# Designing a minibinder against a DUF2493 domain-containing protein

The target is a DUF2493 domain-containing protein from Eubacteriales.

Target sequence: MRVAVVGSRQCGDLDFFKIKQNLPEDCTEIVSGGAQGVDTLAKKCAEEYGYRYTEFLPDYATHGRTAPLVRNRLIVDHSDFVLAFWDYKSNGTRSTLAYALEQDKPVKIILL

Starting binder: LSHLTEEEREAMIAALIDELIAAGDAEVVNGRVTIDVTPRSKEAFLLILALFGYIYENENDDQ

Modelled complex:
């Protein structure tokens, strides 16, 4: 199962073990956006526990100011399951969650 | 939804979270709300997302 790990750039005392604890048992791949915060912890989780790691970076040259939005949709489209760590304030994460639900993806959310 | 106060929106969010907990689709783990979105909880969660959007939007016209 390919799991998108998305979330806020400000993640407090969250660590990559908490990400591991919330992954579905059949997780084989972590998909993330390469940003600070939750995305960085997702990369560390993949490295520590031996998951495949796929990263989508914003392509500002192609998409301009919408590059983070387009990147987040690619993350969801590449994944079978979405795990979110959300501070209930980030509009980027909120938009990604709404898109995931529109695409009928399974979603698990931890409110920070 | 646009005619609701912030207080009314927050109360609706809290009530929706309580319903999700009662249904077994949400729980509090280590002081954080954890939500598993299922077909039965999806509509409630979409409403929660919309209500959060109204709290944090800076838009003057609600269409």
């Amino acid at each position: 199962m390919r799991v998108a790990v998305v979330g806020s750039r400000q993640c407090g005392d969250l660590d990559f073990f908490k990400i591991k604890q919330n992954l579905p048992e059949d997780c084989t791949e972590i998909v993330s956006g390469g940003a600070q915060g939750v995305d960085t912890l997702a990369k560390k989780c993949a490295e520590e526990y031996g998951y495949r790691y796929t990263e989508f970076l914003p392509d500002y040259a192609t998409h301009g100011r919408t590059a983070p939005l387009v990147r987040n949709r690619l993350i969801v489209d590449h994944s079978d399951f979405v795990l979110a760590f959300w501070d209930y304030k980030s509009n980027g994460t909120r938009s990604t969650l709404a898109y995931a639900l529109e695409q009928d993806k399974p979603v698990k959310i931890i409110l920070l | 939804l646009s005619h609701l106060t912030e207080e009314e929106r927050e109360a609706m969010i809290a009530a929706l979270i309580d319903e999700l907990i009662a249904a077994g689709d949400a729980e509090v783990v280590n002081g954080r709300v954890t939500i598993d979105v299922t077909p039965r909880s999806k509509e409630a969660f979409l409403l929660i997302l919309a209500l959060f959007g109204y709290i944090y939007e800076n838009e003057n016209d609600d269409q």

All structures and binding effects described here are predicted by computation rather than measured in a laboratory.

## 1. T34E

What does T34E do in the binder's second strand?

Result: It is predicted to be helpful, and this design becomes the running best. The starting binder cannot be placed reliably, so the contacts of T34 are unknown. E34 rests against target I110 and forms a salt bridge with target K18, a charge pairing that may help position the strand.

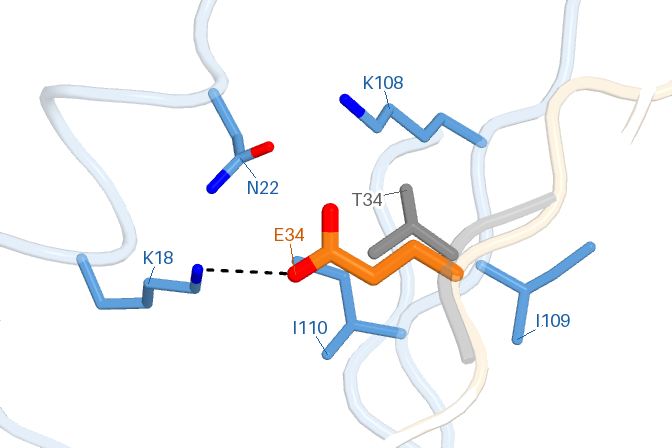
T34E near target K18 and I110, with the old side chain gray, the new one orange and target residues blue. In every panel, a dashed line is a polar contact in that particular model; only those that persist from model to model count as bonds in the text.

## 2. E57K and Q63N

What about two loop replacements, E57K and Q63N, near the binder's C-terminus?

Result: The pair comes out far ahead in the prediction, and both are kept. Neither old residue has a lasting target contact. K57 only grazes target N91, and N63 brushes target R9, A35, R71 and N72. Such light contacts neither explain the gain nor show which replacement matters.

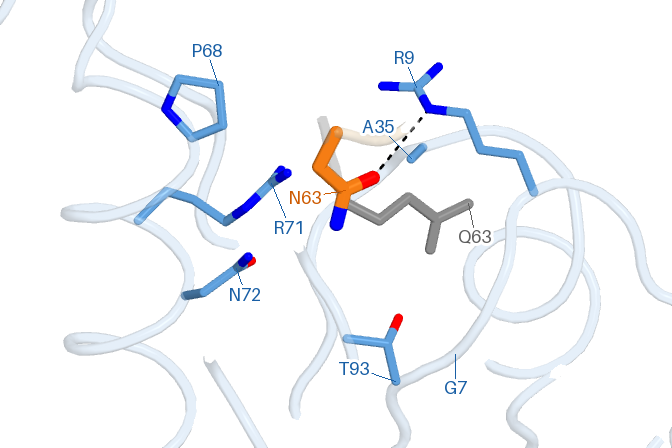
Q63N near target R9, A35, R71 and N72.

## 3. K42H and D62A

How does K42H, in the binder's second helix, fare with D62A in its tail?

Result: The combination is predicted to be harmless, but without a gain the running best stays. H42 still touches target L101 but loses lysine's hydrogen bond to that backbone and its salt bridge with target D104. Where D62 skims target R9, A62 meets target P68 and bonds through its backbone to target N72. Binder D61 also gains hydrogen bonds, so gains and losses may cancel.

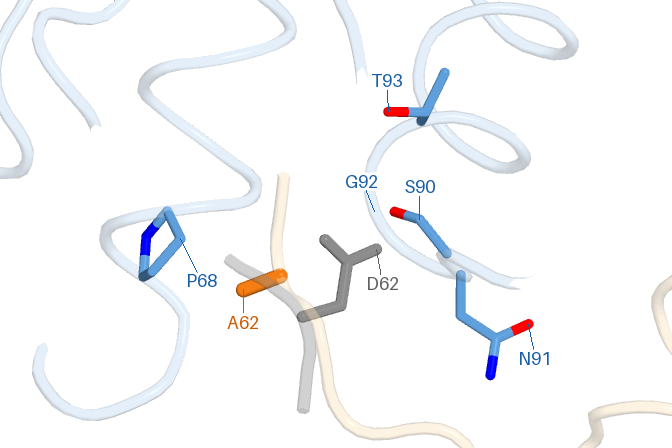
D62A near target P68, S90 and G92.

## 4. V29L and Y56F

What follows from V29L in the first strand and Y56F in the second helix?

Result: The calculation disfavors this design. L29 gives up a faint contact with target K18. F56, like tyrosine, lies against target Y88 and K89 and bonds through its backbone to target N91. The missing hydroxyl could matter, but the contacts leave the loss unexplained.

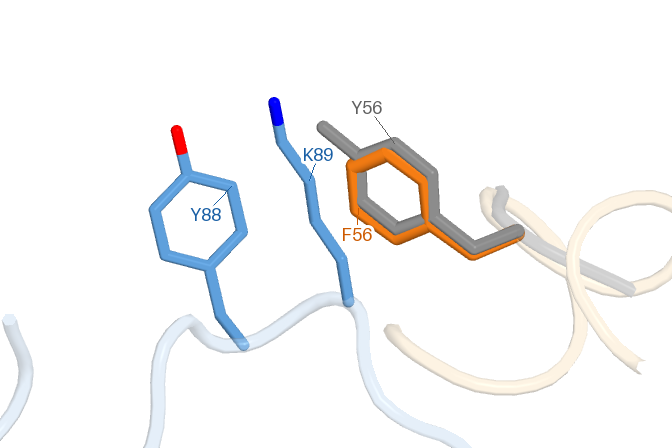
Y56F beside target Y88 and K89.

## 5. D36N and F45M

What if the second strand takes D36N and the second helix F45M?

Result: Together they are predicted to stabilize the complex greatly, and both join the running best. Position 36 still touches target K108, and position 45 target L101 and I109. Binder L46 gains contact with target A98, while binder R32 leaves target I110. Flexible methionine may let the helix settle on this nonpolar patch, though neither replacement is tested alone.

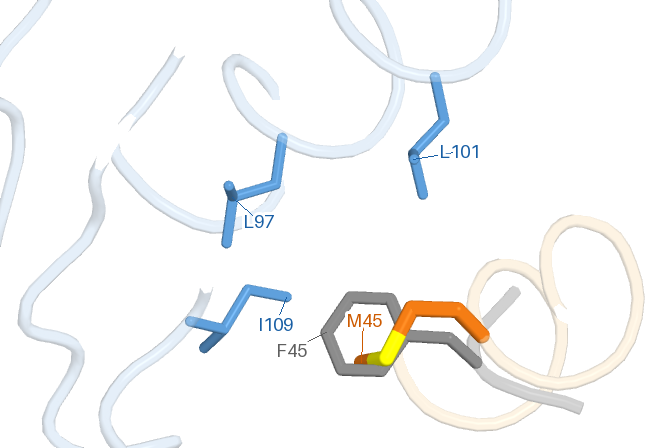
F45M beside target L97, L101 and I109.

## 6. V33W and I35V

How does the second strand respond to V33W and I35V?

Result: This design falls behind in the prediction. The backbone hydrogen bonds to target L111 and I109 persist, and W33 leans on L111 as valine does. With the strand pairing intact, the contacts give no clear reason.

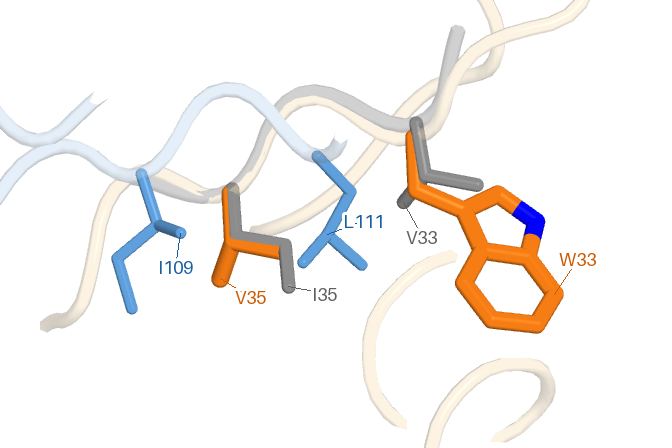
V33W and I35V alongside target I109 and L111.

## 7. Y56M

What happens when Y56M exchanges a ring for a flexible chain?

Result: The replacement is predicted to be harmful. M56 keeps target K89 and reaches target W86, S90, N91 and R94, but loses the contact with target Y88 and the backbone hydrogen bond to N91. Touching more neighbors apparently does not make up for those interactions.

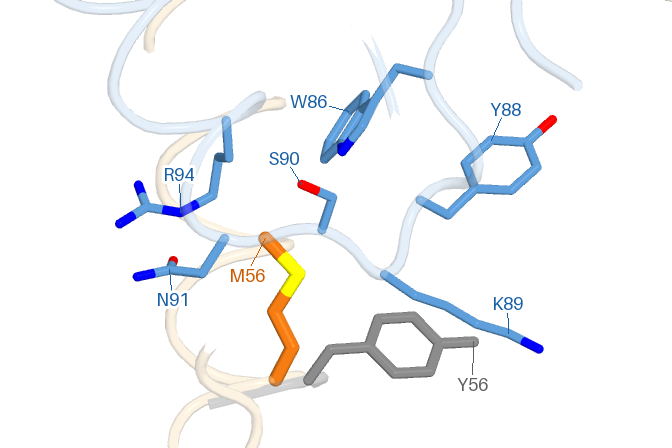
Y56M among target W86, Y88, K89, N91 and R94.

## 8. F52V and E59N

What comes of F52V in the second helix with E59N in the following loop?

Result: They are predicted to destabilize the complex. V52 retains target W86 and Y88 and adds R94, while N59 hydrogen-bonds to the backbone of target K89 instead of resting against that residue. Binder E6 and E10 gain salt bridges to K89. Losing a ring beside the target's aromatic residues may outweigh these additions, although E59N could share responsibility.

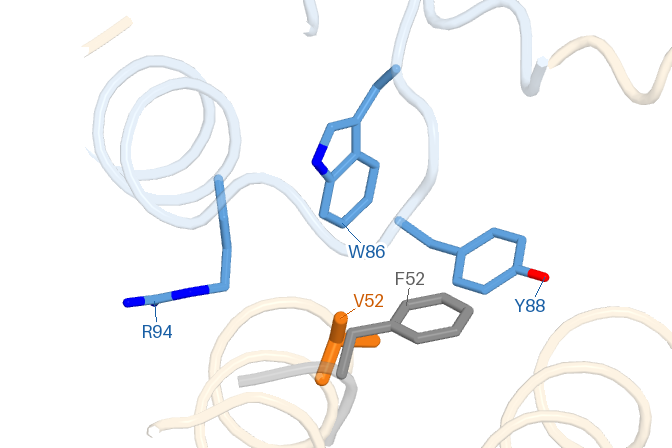
F52V beside target W86, Y88 and R94.

## 9. G53Q

What if G53Q adds a side chain to the second helix?

Result: It is strongly disfavored by the calculation. Glycine lies just within reach of target N91 and R94; glutamine hydrogen-bonds to the former and presses on the latter. Farther away, binder E34 loses its salt bridge with target K18, and binder K42 its hydrogen bond to target L101. The added bulk probably shifts the binder.

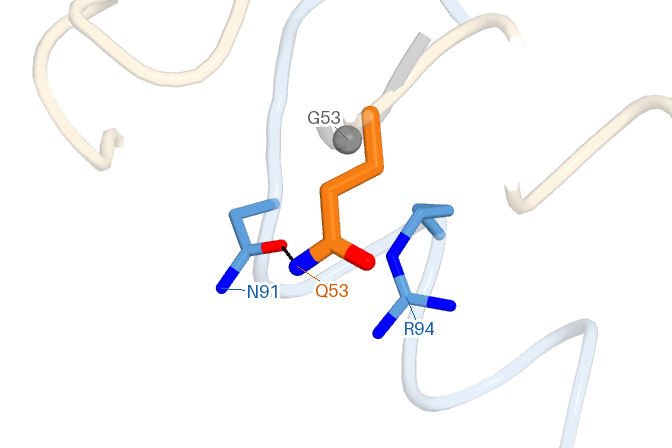
G53Q beside target N91 and R94.

## 10. N30D

Does N30D, between the binder's strands, change anything?

Result: It is predicted to be neutral and is not kept. N30 has no persistent target contact, and D30 only brushes target K18, apparently too lightly for the opposite charges to matter.

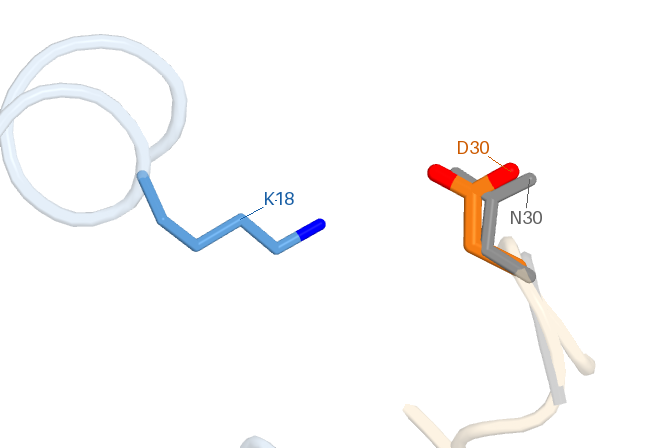
N30D near target K18.

## 11. L49W

How does L49W fare in the middle of the second helix?

Result: It comes out far behind in the prediction. Leucine nestles among target W86, R94, L97 and A98. Tryptophan keeps these and reaches target L101, which binder M45 no longer touches. The large ring seems to crowd a site that leucine already fills.

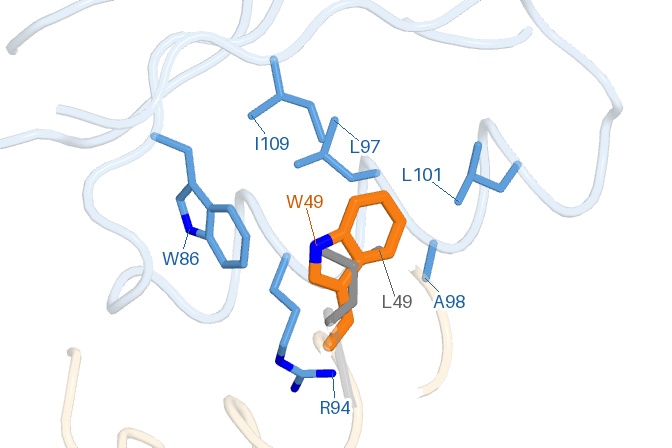
L49W among target W86, R94, L97, A98 and L101.

## 12. V33Y and F52D

What about V33Y in the strand with F52D in the helix?

Result: The pair is predicted to be very harmful. Y33 preserves valine's contacts with target L111. D52 stays against target W86 and Y88 and adds a salt bridge with target R94. Placing a charge against those rings may cost more than the bridge returns, though V33Y could also contribute.

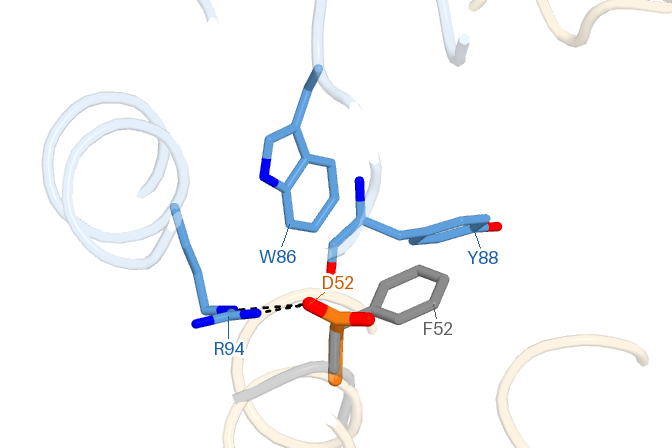
F52D beside target W86, Y88 and R94.

## 13. E6N

What does E6N do in the binder's first helix?

Result: The calculation favors it, giving a new running best. Neither residue contacts the target steadily, but binder D61 gains a hydrogen bond to the backbone of target R9, and binder N63 settles against R9. The effect appears indirect, and its route is unclear.

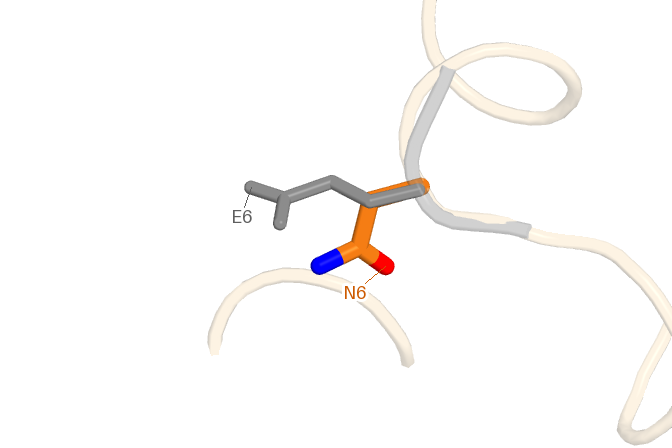
E6N, with no target residue close enough to draw.

## 14. L49E and Y56W

What if the second helix carries both L49E and Y56W?

Result: They are predicted to destabilize the complex severely. E49 forms a salt bridge with target R94 but loses target W86 and L97. W56 keeps target Y88 and K89 without the backbone bond to target N91, and binder D61 loses bonds to target R9 and G92. Charge in a largely nonpolar site is a plausible cause, though not isolated here.

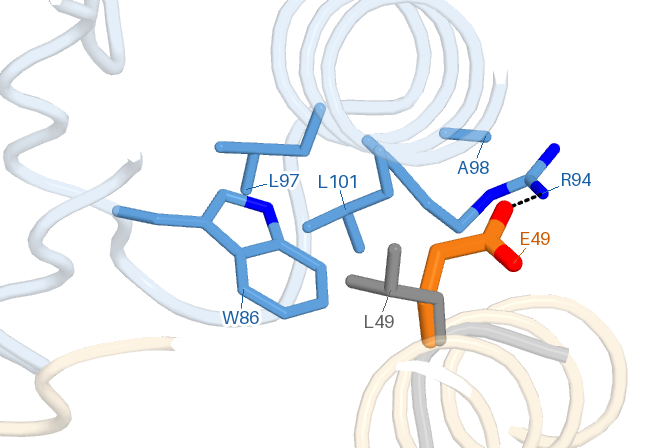
L49E among target W86, R94, L97 and A98.

## 15. F52Y and E59Y

How do two tyrosines, F52Y and E59Y, compare with the running best?

Result: They come out about level in the prediction and are not adopted. Y52 preserves the ring contacts with target W86 and Y88. Y59 keeps glutamate's contacts and adds target S90, perhaps offsetting the bonds binder D61 loses to target R9 and G92.

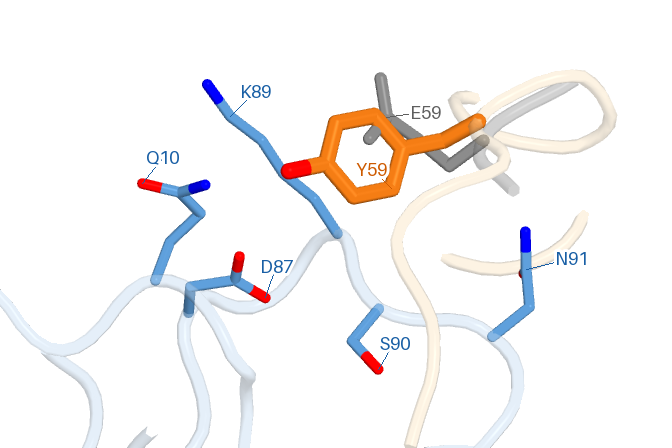
E59Y near target K89, S90 and N91.

## 16. G53N

What does a shorter amide do, in G53N?

Result: The replacement is predicted to be harmful. Unlike glycine, N53 hydrogen-bonds to target R94, but binder Y56 and E59 lose their backbone bonds to target N91. The penalty is milder than with glutamine, consistent with limited room here.

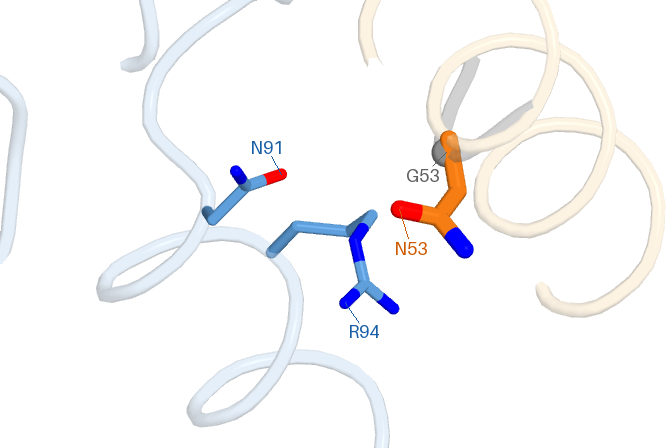
G53N beside target N91 and R94.

## 17. Y56Q

What happens with a polar chain at position 56, in Y56Q?

Result: This design is disfavored by the calculation. Q56 hydrogen-bonds to the backbones of target Y88 and K89 but no longer lies against Y88, and both it and binder E59 lose their bonds to target N91. As with methionine, this suggests that the ring helps seat the helix end.

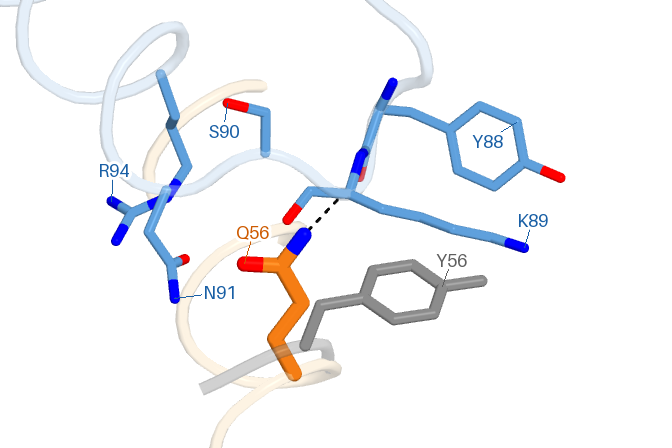
Y56Q near target Y88, K89 and N91.

## 18. N36I and K42Y

What comes of N36I in the strand with K42Y in the helix?

Result: The pair comes out behind in the prediction. I36 still touches target K108. Y42 stays against target L101 but loses the hydrogen bond there and the salt bridge with target D104, while binder L46 leaves target A98. The K42H design loses the same polar bonds without a net penalty, so they may be only part of the explanation.

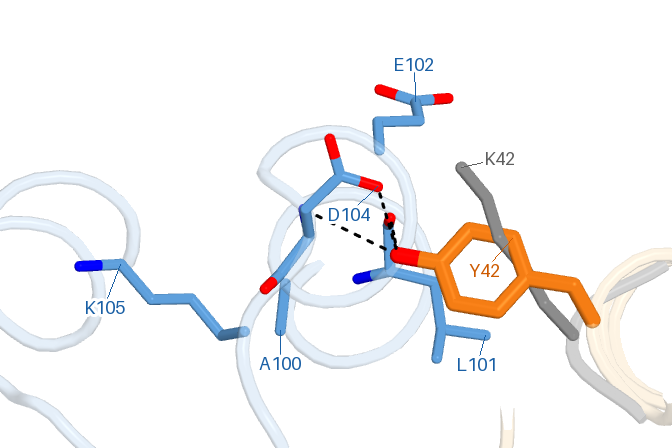
K42Y near target L101 and D104.

## What the predictions favor

The overall best is design 13, which carries E6N, T34E, D36N, F45M, E57K and Q63N. It comes out far ahead of the start, with a confidently predicted interface.

Final binder: LSHLTNEEREAMIAALIDELIAAGDAEVVNGRVEINVTPRSKEAMLLILALFGYIYKNENDDN

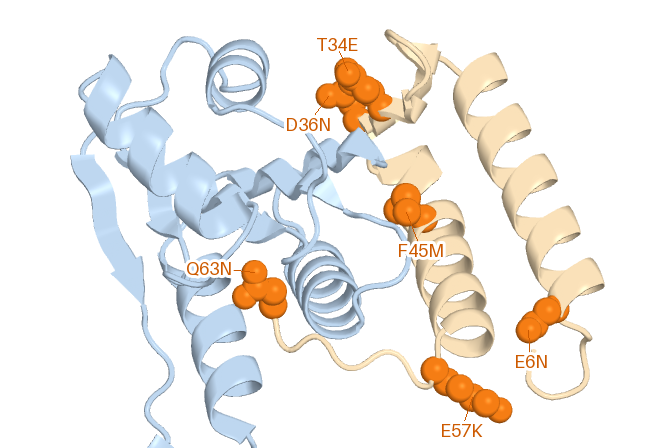
The final complex, with the target pale blue, the binder pale orange and side chains that differ from the start as orange spheres.

The predictions favor a binder whose V33, I35 and V37 pair backbone to backbone with target L111, I109 and V107, and whose acidic E34 meets target K18 and K108. Along the second helix, they favor medium-sized nonpolar residues, M45, L46 and L49, over the patch around target L97, A98 and L101, with binder K42 reaching target D104. Beside target W86 and Y88, they favor an aromatic ring at binder position 52, followed by glycine at 53 and tyrosine at 56. In the polar tail, D61 and D62 pair with target R9, and N63 supplies hydrogen bonds.

The calculations argue against added bulk at binder positions 49 and 53 and against removing the ring at 56. Designs with an acid at 49 or 52 also fare very poorly, even with a new salt bridge, although each carries a second replacement.